Substitutions in a minibinder against Streptomyces peptidase M23

The residue to know on this surface is an aspartate on a β-strand, beside a phenylalanine on a neighboring stretch of strand. Arginines of the starting binder meet its negative charge, and more acidic residues sit in the loops around it. The target is a Peptidase M23 protein from Streptomyces, possibly only one domain of it, and the binder is a 63-residue minibinder.

Target sequence: MVHALPVFRNINRRAAAIGLAVVTCAGVTTFATGSQAHAVTVIYSSSPCISRDSRGFDPDCEADLFINYNSSPQSGVLPAPGAIADMYGDIYDFSAGLDGNGQYVFVFSTAGSRPGAGQQIKNNAASADPCGVNSYRIYYNSGYSGHSQYFGSDRYCDGDFNFDSTLKNEDASEHWS
Starting binder sequence: MIEVEQFGDYVRITENGETYYGEILDESEFVKEDYTVTRIVFQYLDPDGKPVKKRGRVYVILD

That aspartate is the target's D86, and the phenylalanine is the target's F66. In the starting model, the binder's R39 and R57 form salt bridges with D86, while the binder's R55 reaches the target's D160. The binder's L25 rests against the target's I84 and R114, and its F30 against the target's C49 and I50. Every structure here is a computed model, and every statement about binding is a prediction derived from one, not a measurement. Each step changes the parent, the best design so far, and a change is carried forward only if it is predicted to improve on that parent.

Step 1 makes the substitutions I24L/R55Y, and the pair is predicted to weaken binding. I24, on the binder's third strand, only grazes the target's A111. R55, on the fifth strand, does far more: it lies along F66, hydrogen-bonds to N68 and to the backbone of A80, and forms a salt bridge with D160, while its own backbone pairs with C157. The variant has no reliable model, so its new contacts are unknown. A likely reason for the loss is that tyrosine has no positive charge to offer D160. The parent stays.

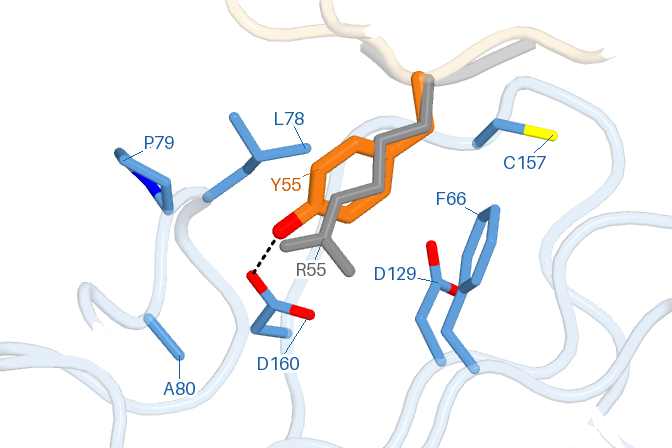
Close-up of R55Y, with the old side chain gray, the new one orange and target residues blue, including F66, D129, C157 and D160. In every panel, a dashed line is a polar contact in that particular model; only those that persist from model to model count as bonds in the text.

Step 2 tries I40Y/V41K on the fourth strand, and is computed to be strongly unfavorable. I40 has no lasting contact with the target, whereas V41 sits against the target's F66 and D86. Once more the variant's placement is uncertain. Lysine could in principle be drawn to D86, but it also puts a long charged chain where a small nonpolar one met F66, which may be the cost. The two changes are not separated, and the parent is kept.

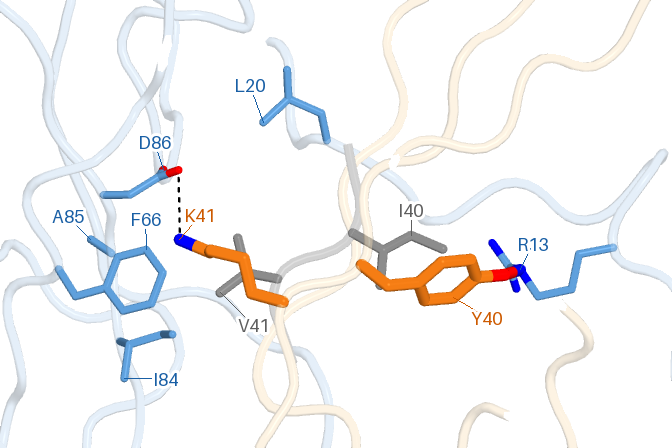
Close-up of V41K and I40Y, with target residues including F66, I84 and D86.

Step 3 combines I24L/K53A, and is a better predicted binder than the parent. L24 now rests against the target's A111, which I24 only grazed. In the loop before the fifth strand, K53 lay against the target's V77; A53 instead meets D158, and the whole binder shifts slightly in the model. The fuller nonpolar contact at A111 may help, though the pair cannot show which change matters. Both substitutions enter the parent.

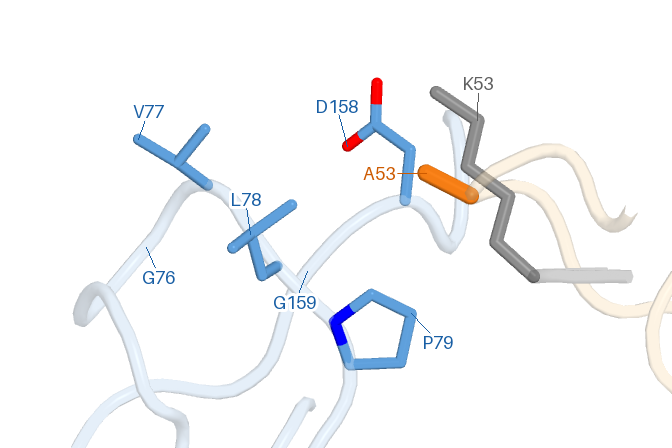
Close-up of K53A, with target residues including V77, P79 and D158.

Step 4 brings in E29D/R39H/L45I, with a large predicted loss. E29 makes only a glancing contact with the target's I18, and L45 has no lasting one. R39 is the busy position, with a hydrogen bond to S47 and a salt bridge to D86. No dependable model shows what H39 does. Histidine is shorter than arginine and mostly uncharged at neutral pH, so it is probably a weaker partner for D86. The parent is unchanged.

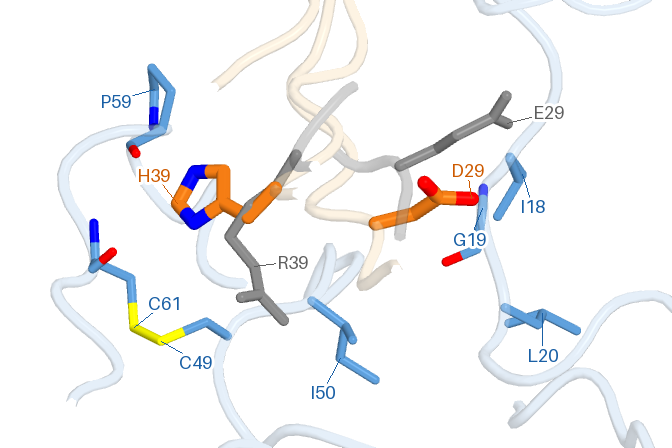
Close-up of E29D and R39H, the variant laid onto the earlier design's pose, with target residues including I18, C49 and C61.

Step 5 applies F7D/L24I/A53R, and is predicted to be harmful. F7, on the first strand, has no lasting target contact before or after. I24 falls back to a light touch on A111 and R114, while R53 gains a hydrogen bond to the backbone of V77 and still lies against D158. Elsewhere, the binder's E5 meets the target's I11 and its R55 meets I84. These gains do not rescue the design; the reduced contact at A111 may contribute, but three changes are mixed here. The parent remains as it was.

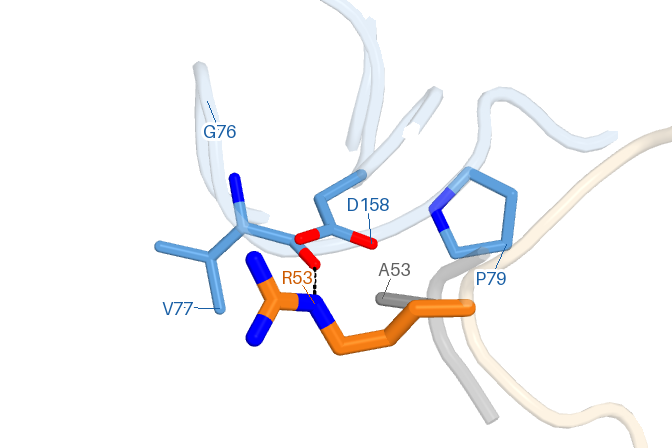
Close-up of A53R, with target residues G76, V77, P79 and D158.

Step 6 introduces Q6R/F30L/V37K, a predicted gain. Q6 had only a fleeting contact with the target's A4, and R6 has none that lasts. F30 lay against C49, I50, D58 and P59; the smaller L30 settles against C49, D60 and C61. V37, on the fourth strand, was idle at the interface, but K37 forms a salt bridge with D60, hydrogen-bonds to its backbone and rests on C61. Placing a positive charge beside an acidic residue is the plainest explanation, although the step does not isolate it. All three substitutions join the parent.

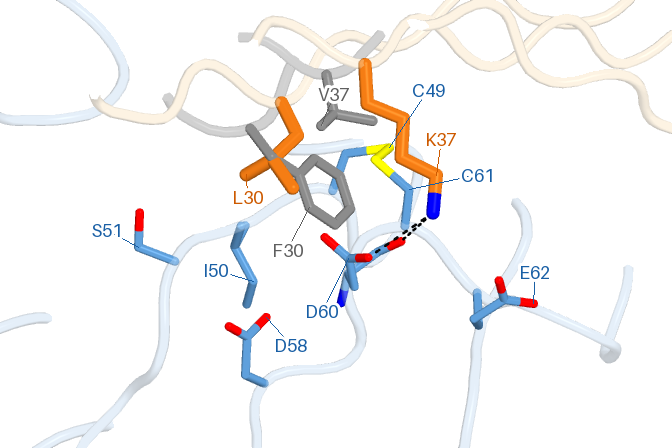
Close-up of F30L and V37K, with target residues including C49, D58, D60 and C61.

Step 7 tests D9E/L30R/A53L, and is predicted to weaken binding severely. Several contacts look fuller: E9 rests on G112 where D9 only brushed it, L53 reaches L78 as well as P79, and the binder's R57 gains D64. R30, however, leaves C49, D60 and C61 for I50 and S51, with a hydrogen bond to the backbone of D58. Swapping a nonpolar side chain for a charged one beside C49 may be costly, but the contacts alone do not account for so large a drop. The parent holds.

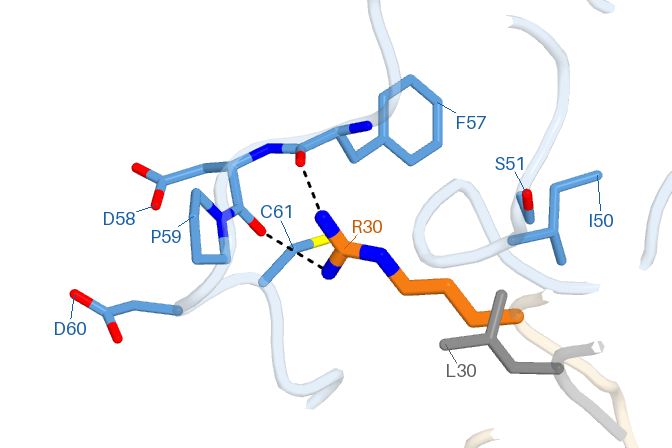
Close-up of L30R, with target residues including I50, S51, D58 and D60.

Step 8 pairs V41Y/R57F, and is computed to be highly unfavorable. V41 lies against F66. R57, on the fifth strand, lies against F66 and C131, hydrogen-bonds to the backbones of A63 and C131, and forms a salt bridge with D86. The variant cannot be placed reliably. Phenylalanine has neither the charge nor the hydrogen-bonding groups of arginine, which probably hurts, though V41Y may share the blame. The parent is retained.

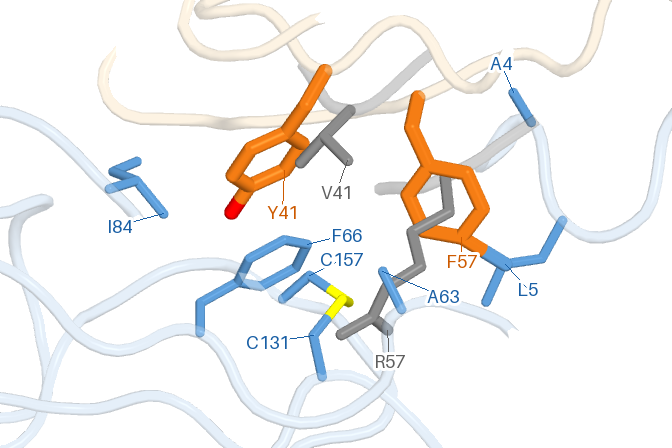
Close-up of R57F and V41Y, with target residues including A63, F66, C131 and C157.

Step 9 makes one substitution, L24M, and is a poorer predicted binder. L24 rests squarely against the target's A111; M24 only skims A111 and R114. The binder shifts and its R57 picks up contact with D64, which does not make up the difference. Methionine is nonpolar too, so polarity is not the issue; its longer, more flexible chain may simply fit this spot less well. L24 stays in the parent.

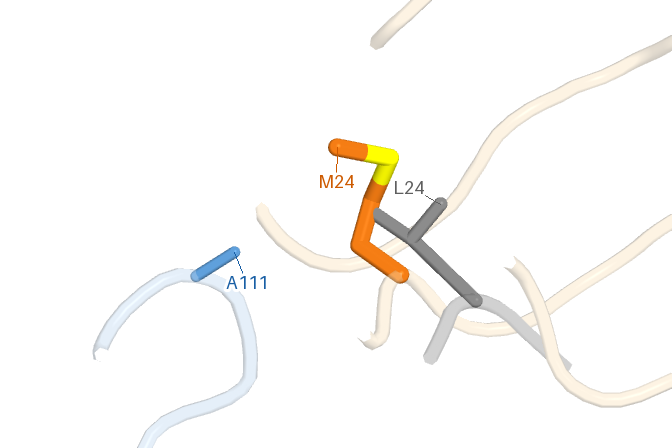
Close-up of L24M, with target residue A111.

Step 10 also changes a single residue, E29Y, and is predicted to be harmful. E29, on the third strand, only skims the target's C49, and Y29 makes similarly light contact with I50 and S51. R57 even gains A63 and D64 as the binder shifts. The listed contacts therefore do not explain the loss. They show only that the bulkier aromatic ring finds no firm footing here. E29 is kept.

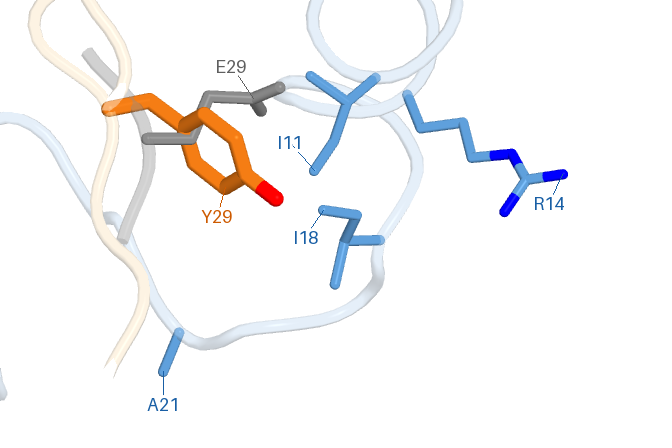
Close-up of E29Y, with target residues I11, R14, I18 and A21.

Step 11 combines I2Q/L25Q, with a severe predicted loss. I2 has no lasting target contact in either form. Q25 keeps the contacts of L25, lying against I84 and R114, with its backbone still hydrogen-bonded to S109. There are even new contacts elsewhere: D26 with I84, L30 with P59 and V60 with F8. A polar side chain is a poorer match for nonpolar I84, which may matter at position 25, but I2Q is not ruled out. The parent does not change.

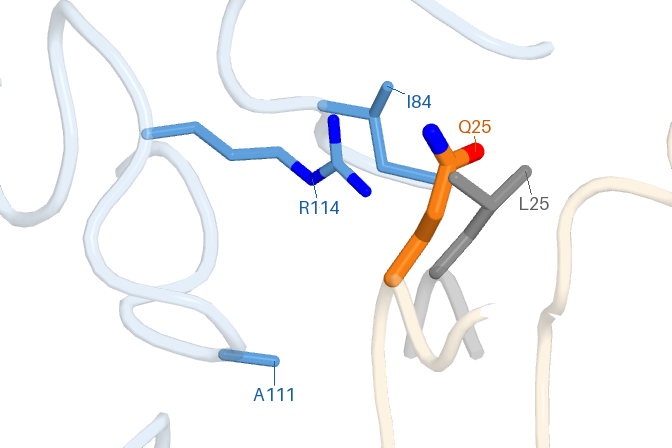
Close-up of L25Q, with target residues I84, A111 and R114.

Step 12 substitutes E29Q/K32R, and is predicted to weaken binding. Q29 touches C49 and I50 as lightly as E29 touched C49. At position 32, on the third strand, K32 forms a salt bridge with the target's D58, while R32 lies against P59 and the target's own R52. Two positive charges so close together repel, and the pairing with D58 is gone, which is a reasonable explanation for the loss. The parent keeps E29 and K32.

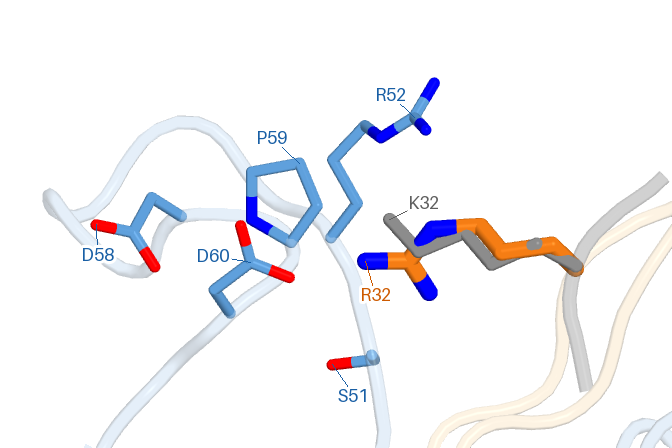
Close-up of K32R, with target residues including R52, D58 and P59.

Step 13 carries L25M/E29W/R55I, and is computed to be very unfavorable. In the parent, L25 lies against I84 and R114, and E29 only brushes C49. R55 now forms salt bridges with D129 and D160, rests on F66 and P79, and hydrogen-bonds to the backbone of C157. The variant's model is not dependable. Isoleucine cannot form those salt bridges, a probable part of the loss, but the other changes are not excluded. The parent survives intact.

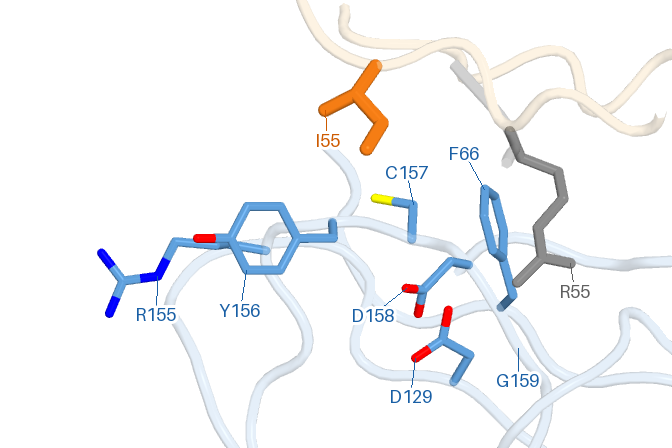
Close-up of R55I, the variant laid onto the earlier design's pose, with target residues including F66, D129, C157 and D158.

Step 14 replaces the binder's last residue, D63M, and is predicted to be harmless, with binding about the same. Neither D63 nor M63 has a lasting contact with the target, though the model shifts a little. With nothing at stake at the interface, little change is what one would expect. Without a gain, D63 stays in the parent.

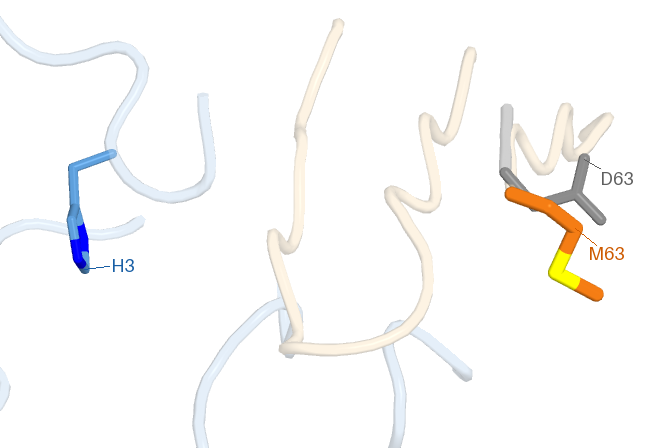
Close-up of D63M, with target residue H3.

Step 15 substitutes R55F alone, and is predicted to weaken binding greatly. F55 is not short of contact: it lies against F66, P79, C157, G159 and D160, and its backbone still pairs with C157. What disappears is the salt bridging to D129 and D160, and the neighboring R57 loses its contact with C131. The likely lesson is that an aromatic ring can cover this patch but cannot answer its negative charges. R55 remains in the parent.

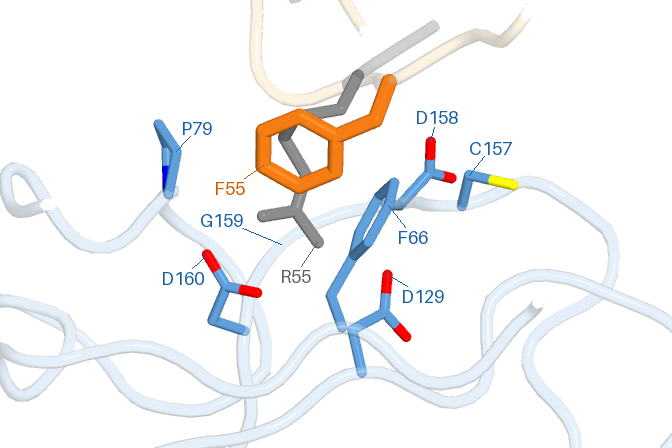
Close-up of R55F, with target residues including F66, D129, C157 and D160.

Step 16 makes the small-looking changes I2V/A53V, and suffers a large predicted loss. I2 has no lasting target contact, and A53 rests on P79. Both replacements are nonpolar, and no trustworthy model shows where they end up. The known contacts do not explain the size of the drop, nor which change causes it. The parent is left alone.

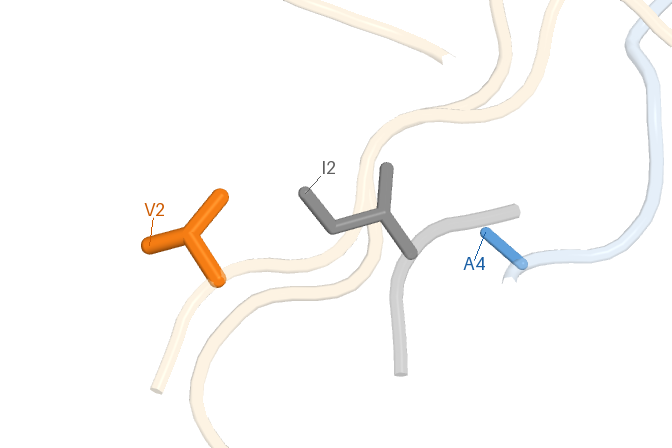
Close-up of I2V, the variant laid onto the earlier design's pose, with target residue A4.

Step 17 changes one residue, R39K, and is predicted to strengthen binding. R39 lay against C61 and D86 and formed a salt bridge with D86. K39 keeps that salt bridge, adds a hydrogen bond to S47 and rests on A63. As the binder shifts, S28 gains a hydrogen bond to S46 and R57 meets D64. Lysine preserves the positive charge that D86 calls for, and its slimmer end may suit the site better. K39 enters the parent.

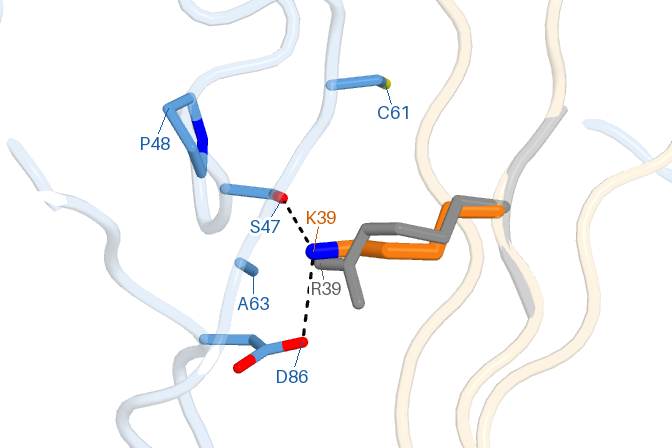
Close-up of R39K, the old binder laid onto the new pose, with target residues S47, P48, C61, A63 and D86.

Step 18 tries D9N/K54V, and is computed to be strongly unfavorable. N9 touches G112 as lightly as D9 did. V54 brushes Y156, C157 and D158 as K54 did, and L78 as well. Farther away, S28 loses its hydrogen bond to S46 and its contact with C49, and L30 loses D60. Removing a positive charge near D158 may contribute, but the pair leaves this open. The parent stands.

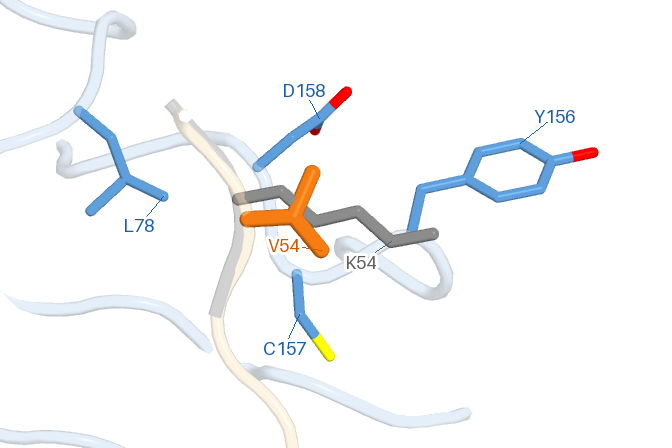
Close-up of K54V, with target residues L78, Y156, C157 and D158.

The best design is therefore the parent from step 17, which carries Q6R/I24L/F30L/V37K/R39K/K53A relative to the start and is predicted to bind far better than it.

Final binder sequence: MIEVERFGDYVRITENGETYYGELLDESELVKEDYTKTKIVFQYLDPDGKPVAKRGRVYVILD

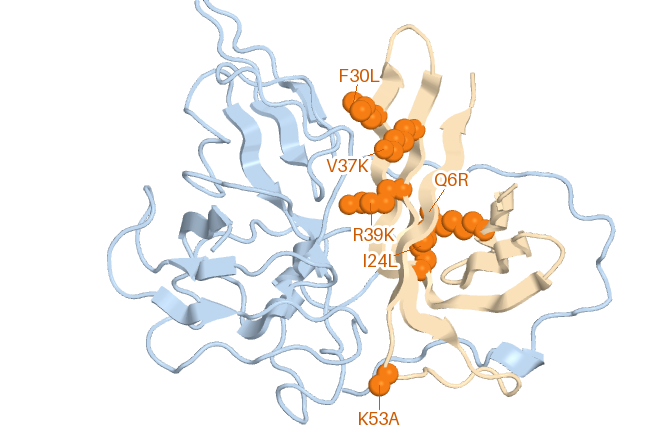
The whole final complex, with the target pale blue, the binder pale orange, and the side chains that differ from the start shown as orange spheres.

Above all, the predictions favor positive charge facing this target's acidic residues. R55 serves D129 and D160, and the loss from R55F alone makes it the best-supported position. R57 serves D86, and its only replacement, phenylalanine, fared badly alongside V41Y. Position 39 also faces D86 and favors lysine over arginine; histidine did poorly in a mixed step. K32 and K37 pair with D58, D60 and E62, but their evidence comes from combined steps.

Between these charges, the predictions favor modest nonpolar side chains. Leucine at 24 suits A111 better than methionine does, and isoleucine was also in a losing combination. L25 beside I84, L30 beside C49 and V41 beside F66 look worth keeping, though no step isolates them. Alanine at 53 is the safest choice on present evidence, since arginine, leucine and valine there all appeared in losing combinations.

What to avoid is trading a charge-pairing arginine for a nonpolar or aromatic residue, even one that covers the same surface. Tyrosine at 29 is also disfavored, for reasons the contacts do not reveal. D63 looks free to vary. Finally, a fuller set of contacts does not guarantee a better prediction: steps 7 and 15 both gained contacts and still lost heavily.